Changes to a minibinder against a DUF4440 domain-containing protein

The binder covered a mostly helical surface of its target, a DUF4440 domain-containing protein from Actinomycetes. One target helix offered alanines and a leucine among charged and polar side chains, another offered a largely nonpolar patch, and a strand and nearby loops completed the site. The binder had 64 residues and lay against this surface with two helices.

Target sequence: MDETLTARMRAYLAAGTAMDLAALEALYDEEFENVRTDEAGQVAVLTKAHFMARFRALAEQGRSVGEGGTEDVRFLSAARHGDQGTVVMYRCEDGVPARYVFVWRWSDGRWSTLVREFTFERDVTPLLRMLAAASRGGGGGAG

Starting binder sequence: MSEEEREREKDRKLREVFTIFIISKLERKVKVAKKEGDEERYKEAKKKLRKAKKALRKIRKEGE

The predicted pose of the binder on its target:
């Protein structure tokens, strides 16, 4: 277990709990992607812009990304592979287990930015539908 | 239309998408809590659901 990587993960989780949006924006790589998969094998990909919008939506509701705190967080793996570090995180919220995978970039002697997150959902169909509707350019289907 | 107006509408659409997604997850939590007879989680999830639905209405009004 790489302790510098788990320390970086804990700092990231704390920024989410505090809703420190400036710190969160600095932590996400400009090319960050969250790959969400479901039980049917569907895939939804979210960008840094999507994540920052989600954080703003939660802030408007007076909520936090870390509402359950970090008590149920366990790091199952934290290892460096070249210039990347991979963390497997386990969390149990309201009796529902969840697993996440995070990929960090190592540069200039530190874990600089979060490059990728994998999230395992039961069903991403509603999210896919909503993202498609939000990205429609006007007259594409007319015609 | 100004660049500022275009950026505000883009932000509004994204906030709407994620608020709808949050509502969907909360509705599932309410259903599970009711089935399991977990009154405390049911009440908490219902309260959050009401707040999220109110936020969604506000976001949609911004786009009128």
């Amino acid at each position: 277990m790489d302790e510098t990587l788990t320390a970086r993960m804990r700092a990231y989780l704390a920024a989410g709990t505090a809703m420190d949006l400036a710190a969160l924006e600095a932590l996400y790589d400009e090319e960050f992607e969250n790959v969400r998969t479901d039980e049917a094998g569907q895939v939804a990909v979210l960008t840094k812009a999507h994540f920052m919008a989600r954080f703003r939506a939660l802030a408007e509701q007076g909520r936090s990304v870390g509402e359950g705190g970090t008590e149920d967080v366990r790091f199952l793996s934290a290892a460096r592979h070249g210039d990347q570090g991979t963390v497997v995180m386990y969390r149990c919220e309201d009796g529902v287990p969840a697993r996440y995978v995070f990929v960090w970039r190592w540069s200039d002697g530190r874990w600089s930015t979060l490059v990728r997150e994998f999230t395992f959902e039961r069903d991403v169909t509603p999210l896919l539908r909503m993202l498609a509707a939000a990205s429609r350019g006007g007259g594409g289907g007319a015609g | 239309m100004s660049e500022e107006e275009r950026e505000r509408e883009k932000d509004r659409k994204l906030r709407e998408v994620f608020t709808i997604f949050i509502i969907s997850k909360l509705e599932r939590k309410v259903k599970v809590a009711k089935k399991e007879g977990d009154e405390e989680r049911y009440k908490e999830a219902k309260k959050k659901l009401r707040k999220a639905k109110k936020a969604l209405r506000k976001i949609r009004k911004e786009g009128e």

All structures and binding outcomes here were computed, and none was measured. Each variant was made from, and compared with, the working design, meaning the best design up to that point. Residues belong to the binder unless marked as the target's.

Variant 1. The prediction for R15N was that binding went sharply down. In the first helix, R15 had rested against target A57 and E60 and formed a salt bridge with that glutamate. With asparagine, the binder could not be placed reliably. A short, neutral side chain probably could replace neither the reach nor the charge of arginine.

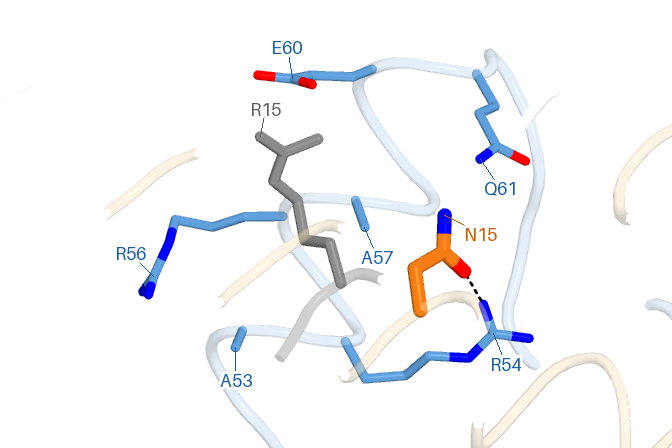
R15N, with the old side chain in gray, the new one in orange, and target residues including A57 and E60 in blue. Here and below, any dashes link polar atoms that lie close in one sampled model; the text goes by what most predictions agree on, which may be fewer bonds.

Variant 2. Our model suggested that K13L hindered recognition of the target. K13, in the first helix, had only grazed target A134, whereas leucine settled against target A134, G137 and G138. The added contacts did not explain the decline, and lysine was kept.

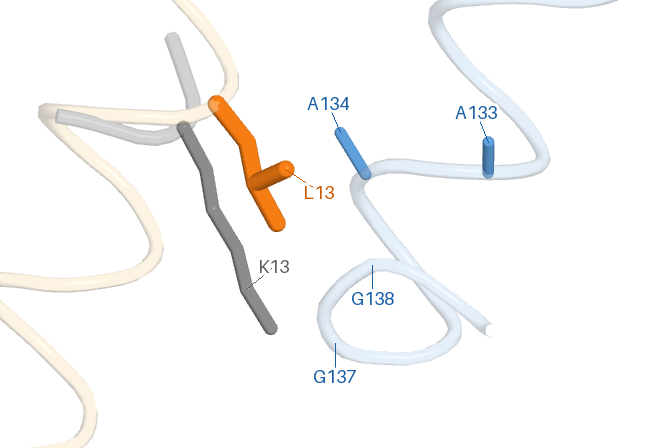
K13L beside target A133, A134, G137 and G138.

Variant 3. Once R28W was introduced, the predicted interaction weakened. R28, further along the first helix, had sat near target R122, so removing its positive charge might have relieved a repulsion. The variant had no dependable docked position, however, perhaps because the bulky ring fitted poorly there.

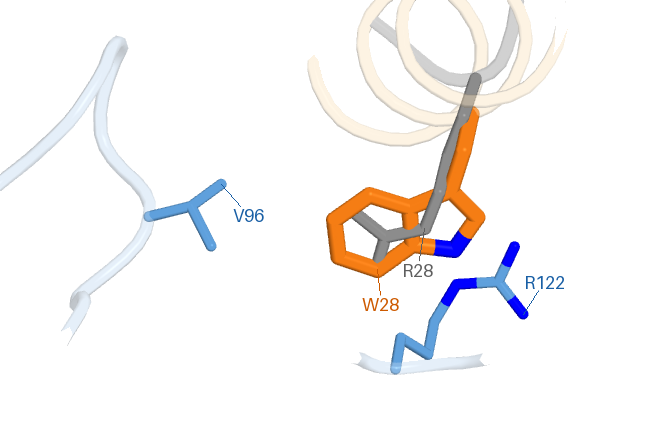
R28W near target V96 and R122.

Variant 4. I22Y seemed to diminish predicted affinity greatly. I22 had made a nonpolar contact from the first helix to target L58, and with tyrosine the binding arrangement became uncertain. The site may have lacked room for a long ring with a polar tip.

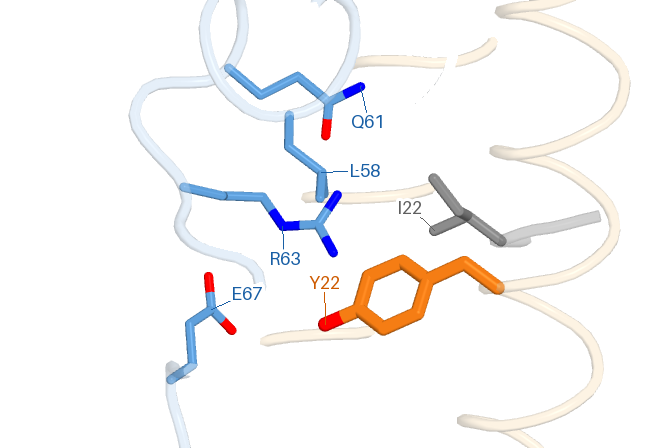
I22Y with target L58, Q61, R63 and E67.

Variant 5. Placed in the working design, F18W appeared highly favorable to modelled binding. F18, in the first helix, had lain against target L46, H50 and R54. Tryptophan lay against target L46, A53 and R54 and hydrogen-bonded to the backbone of target H50. Its broader ring and its NH donor, which phenylalanine lacks, plausibly explained the gain. Nearby, L14 picked up target A49, V17 target A134, and F21 target P126, while K25 and R28 no longer sat close to target arginines. F18W was carried forward.

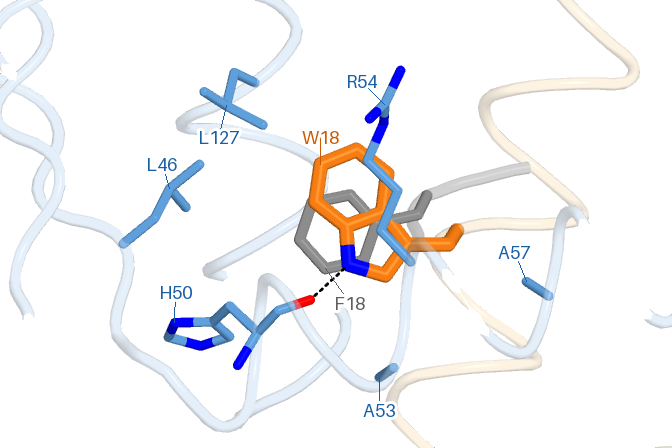
F18W among target L46, H50, A53 and R54.

Variant 6. For A52Y, the computed call was a steep fall in binding. A52, in the second helix, had nestled against target Q61, and tyrosine left the complex without a trustworthy arrangement. A gap suited to a methyl group was probably too tight for an aromatic ring.

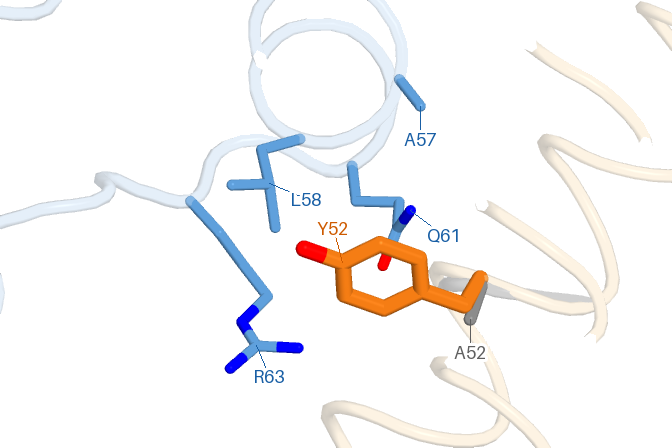
A52Y laid onto the earlier design's pose, near target L58, Q61 and R63.

Variant 7. The model suggested that W18N severely hindered recognition. Tryptophan had supplied contacts with target L46, A53 and R54 as well as the bond to the target H50 backbone, and no convincing complex emerged without it. Asparagine can also donate a hydrogen bond, so the ring's reach and nonpolar surface likely mattered.

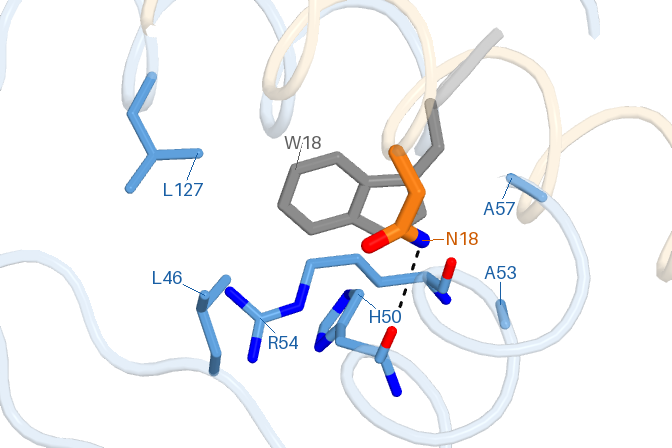
W18N with target L46, H50, A53 and R54.

Variant 8. With L14K + K51R introduced, the modelled interaction weakened greatly. L14 had covered target A49, H50 and A53, while K51, in the second helix, had only brushed target Q61. The variant's placement was unresolved. Putting a charge against the two alanines was a plausible cause, but the changes were not tested separately.

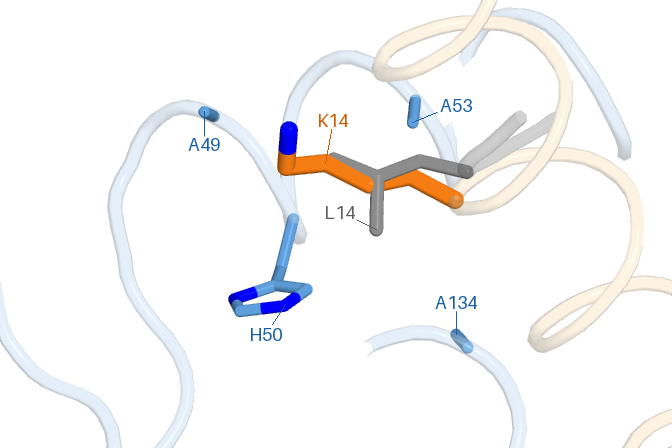
L14K facing target A49, H50 and A53.

Variant 9. R12S + F21I seemed to cut predicted affinity sharply. Position 12 had no lasting target contact before or after. F21 had rested on target P126 and M130, whereas isoleucine met target R36 and L127. The binder shifted, and R15 lost its contacts with target A53 and R56. The ring at 21 may have helped hold the first helix in register, although an effect of the serine could not be excluded.

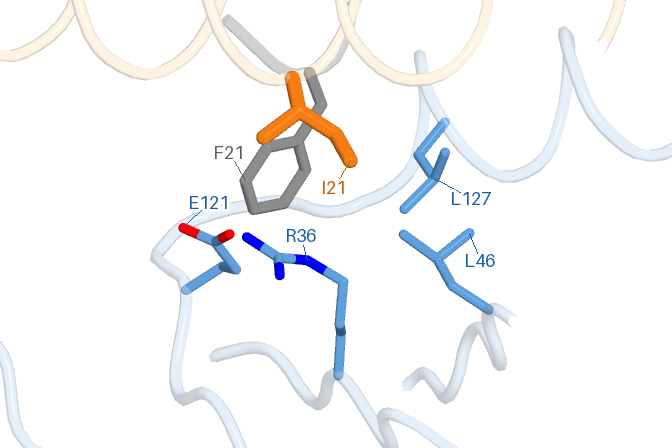
F21I near target R36, L46 and L127, with the old binder laid onto the new pose.

Variant 10. In the working design, R12K + L26R appeared very unfavorable to computed binding. Position 12 again made no persistent contact. L26 had skimmed target R63, and arginine brought a second positive charge close to it. That repulsion may have outweighed a salt bridge gained between K29 and target D94, but neither change was isolated.

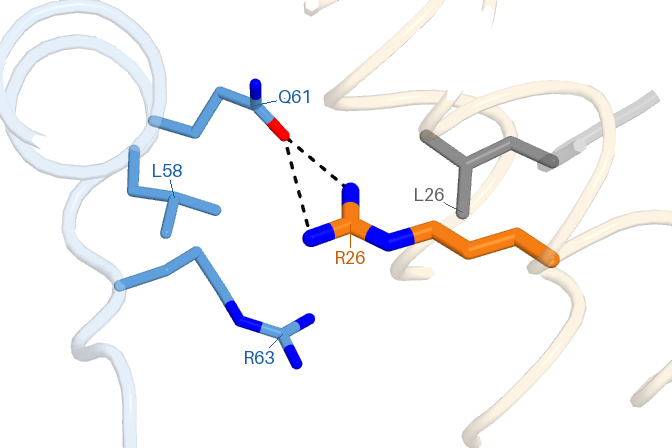
L26R beside target L58, Q61 and R63.

Variant 11. The prediction for F21I + K51H put binding far down. Histidine gave up the faint contact of K51 with target Q61. Isoleucine again traded target P126 and M130 for target R36 and L127, the binder shifted, and D11 lost its salt bridge to target R56. A similar shift with two different companion changes pointed toward F21I, without proving it responsible.

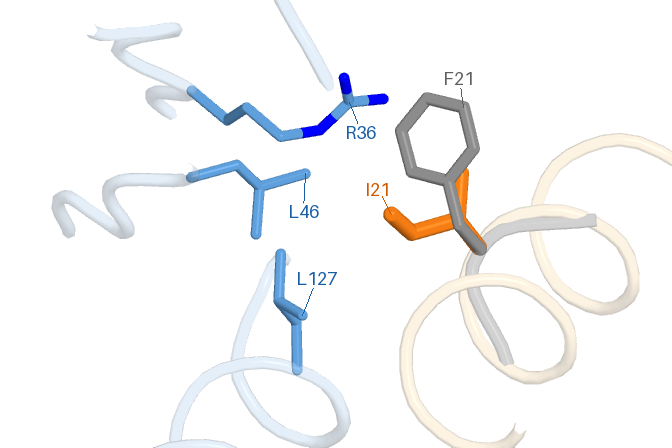
F21I with target R36, L46 and L127, the old binder superimposed on the new pose.

Variant 12. Our model indicated that R15I strongly hindered recognition. In the working design, R15 ran along target A53, R56, A57 and E60, pairing with the glutamate despite the nearby positive charge of target R56. Isoleucine gave no reliable placement, suggesting that nonpolar bulk could not stand in for a long, charged side chain.

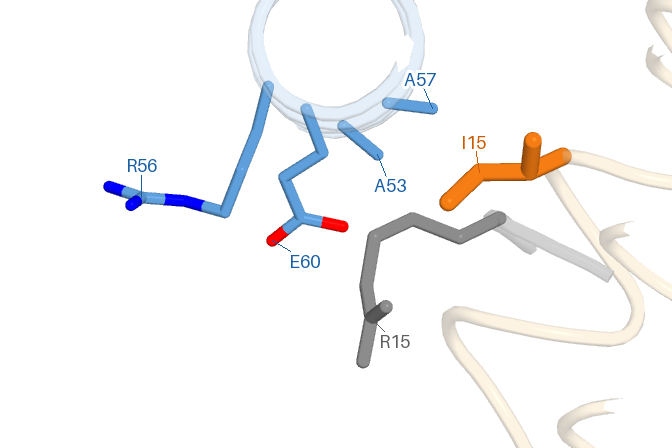
R15I facing target A53, R56, A57 and E60.

Variant 13. After R12K + A52K went in, the predicted interaction became much weaker. R12 had made no stable target contact, whereas A52 had sat against target Q61. The variant could not be docked with confidence. Crowding at 52 would fit both this result and that of A52Y, though R12K might also have contributed.

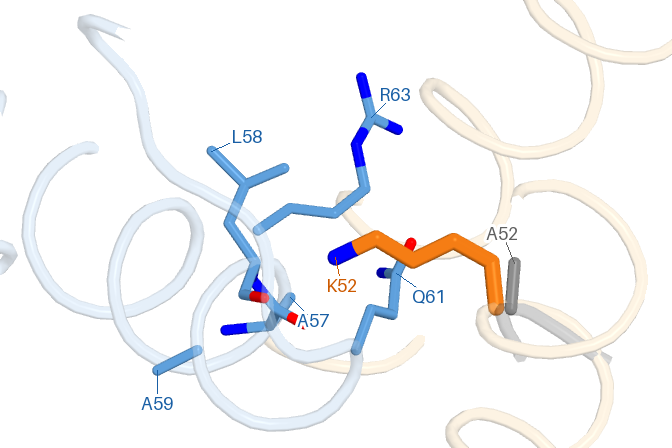
A52K laid onto the earlier design's pose, beside target L58, Q61 and R63.

Variant 14. K48Y seemed to leave predicted affinity about intact. In the second helix, K48 had formed a salt bridge with target E67 while lying near the like charge of target R63. Tyrosine gave up both and leaned on target R63 instead. Elsewhere, K29 paired with target D94 and I59 lost contact with target E60. Gains and losses apparently balanced, and the working design kept lysine.

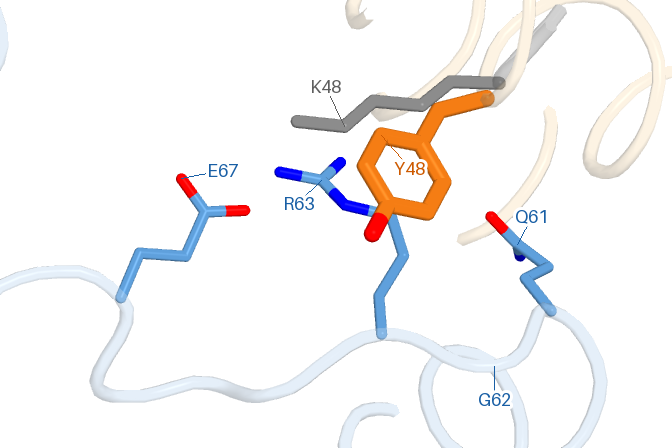
K48Y near target Q61, R63 and E67.

Variant 15. R15A, placed in the working design, appeared highly unfavorable to modelled binding. The arginine that had spanned target A53, R56, A57 and E60 was cut to a methyl group, and no well-defined complex remained. Alanine suits helices and rarely clashes, so the lost packing and salt bridge were the likelier explanation, as with asparagine and isoleucine.

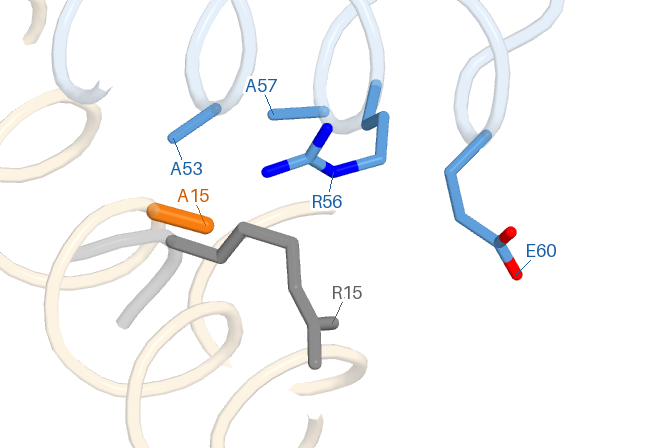
R15A opposite target A53, R56, A57 and E60.

Variant 16. For D11E + K51N, the computed call was that binding went up. Glutamate kept the salt bridge from the first helix to target R56, and asparagine, like lysine, made only glancing contact with target Q61. R15 no longer sat close to the charge of target R56. The longer acid may have held that target arginine in a better position, but the credit could not be divided. Both changes were carried forward.

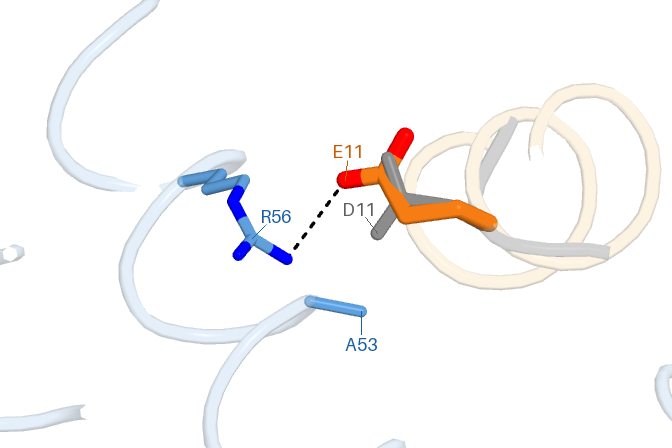
D11E beside target A53 and R56.

Variant 17. The model suggested that E11D + W18F greatly hindered recognition. Aspartate still paired with target R56. W18 had by now reached target L46, A53, R54, L127 and M130, whereas phenylalanine met only target H50 and R54 and made no backbone hydrogen bond. L14 also lost target A49, and R15 again approached the charge of target R56. Given variant 5, losing tryptophan probably accounted for much of the decline.

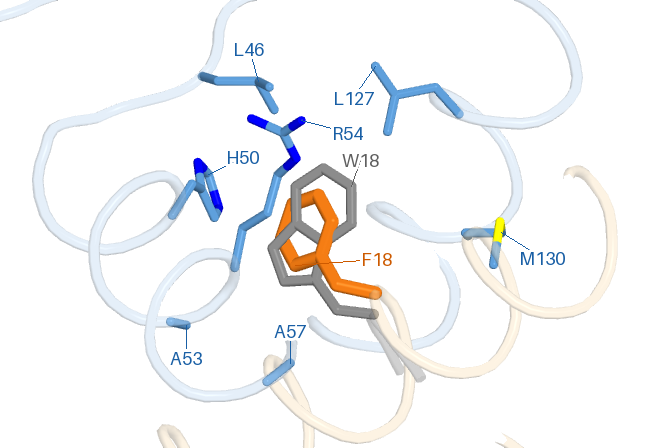
W18F among target L46, H50, R54, L127 and M130.

Variant 18. Once F21Y was introduced, the predicted interaction strengthened. Tyrosine lay against target P126, L127 and M130, just as phenylalanine had. The contacts did not explain the gain, although a hydroxyl might suit a partly exposed ring edge. F21Y was carried forward.

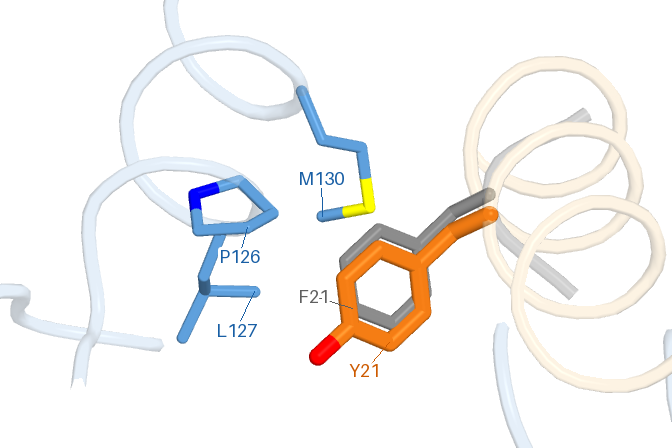
F21Y against target P126, L127 and M130.

The best design overall was variant 18, which carried D11E + F18W + F21Y + K51N. It was predicted to bind far better than the starting design, and its interface was modelled with confidence.

Final binder sequence: MSEEEREREKERKLREVWTIYIISKLERKVKVAKKEGDEERYKEAKKKLRNAKKALRKIRKEGE

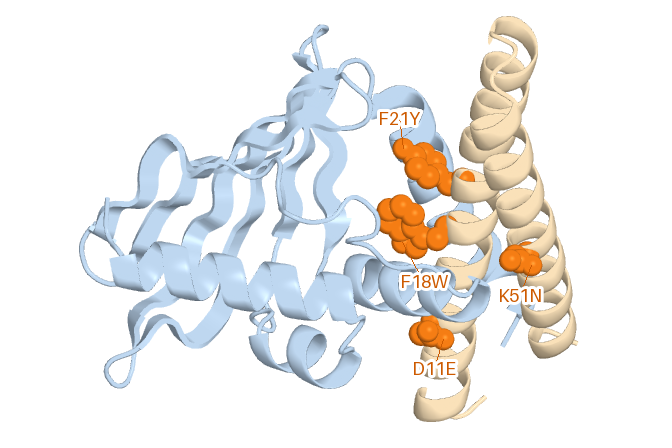
The whole final complex, with the target in pale blue, the binder in pale orange, and side chains that differ from the start as orange spheres.

The predictions favored an interface carried mainly by the binder's first helix. Position 18 did best with tryptophan, which bridged both target helices and hydrogen-bonded to the backbone of target H50. Position 21 favored an aromatic ring, preferably tyrosine, over target P126, L127 and M130. Position 15 favored arginine paired with target E60, even though it again lay near the charge of target R56 in the final model. An acid at 11 paired with target R56, with glutamate favored in combination with N51. Nonpolar L14, V17 and I22 flanked this core, and a small A52 fitted against target Q61.

The predictions tolerated tyrosine at 48 but went against shorter, uncharged residues at 15, smaller ones at 18, tyrosine at 22 or 52, tryptophan at 28 and, despite its added contacts, leucine at 13. With less certainty, because these came only in paired changes, they also argued against isoleucine at 21 and positive charges at 14, 26 or 52.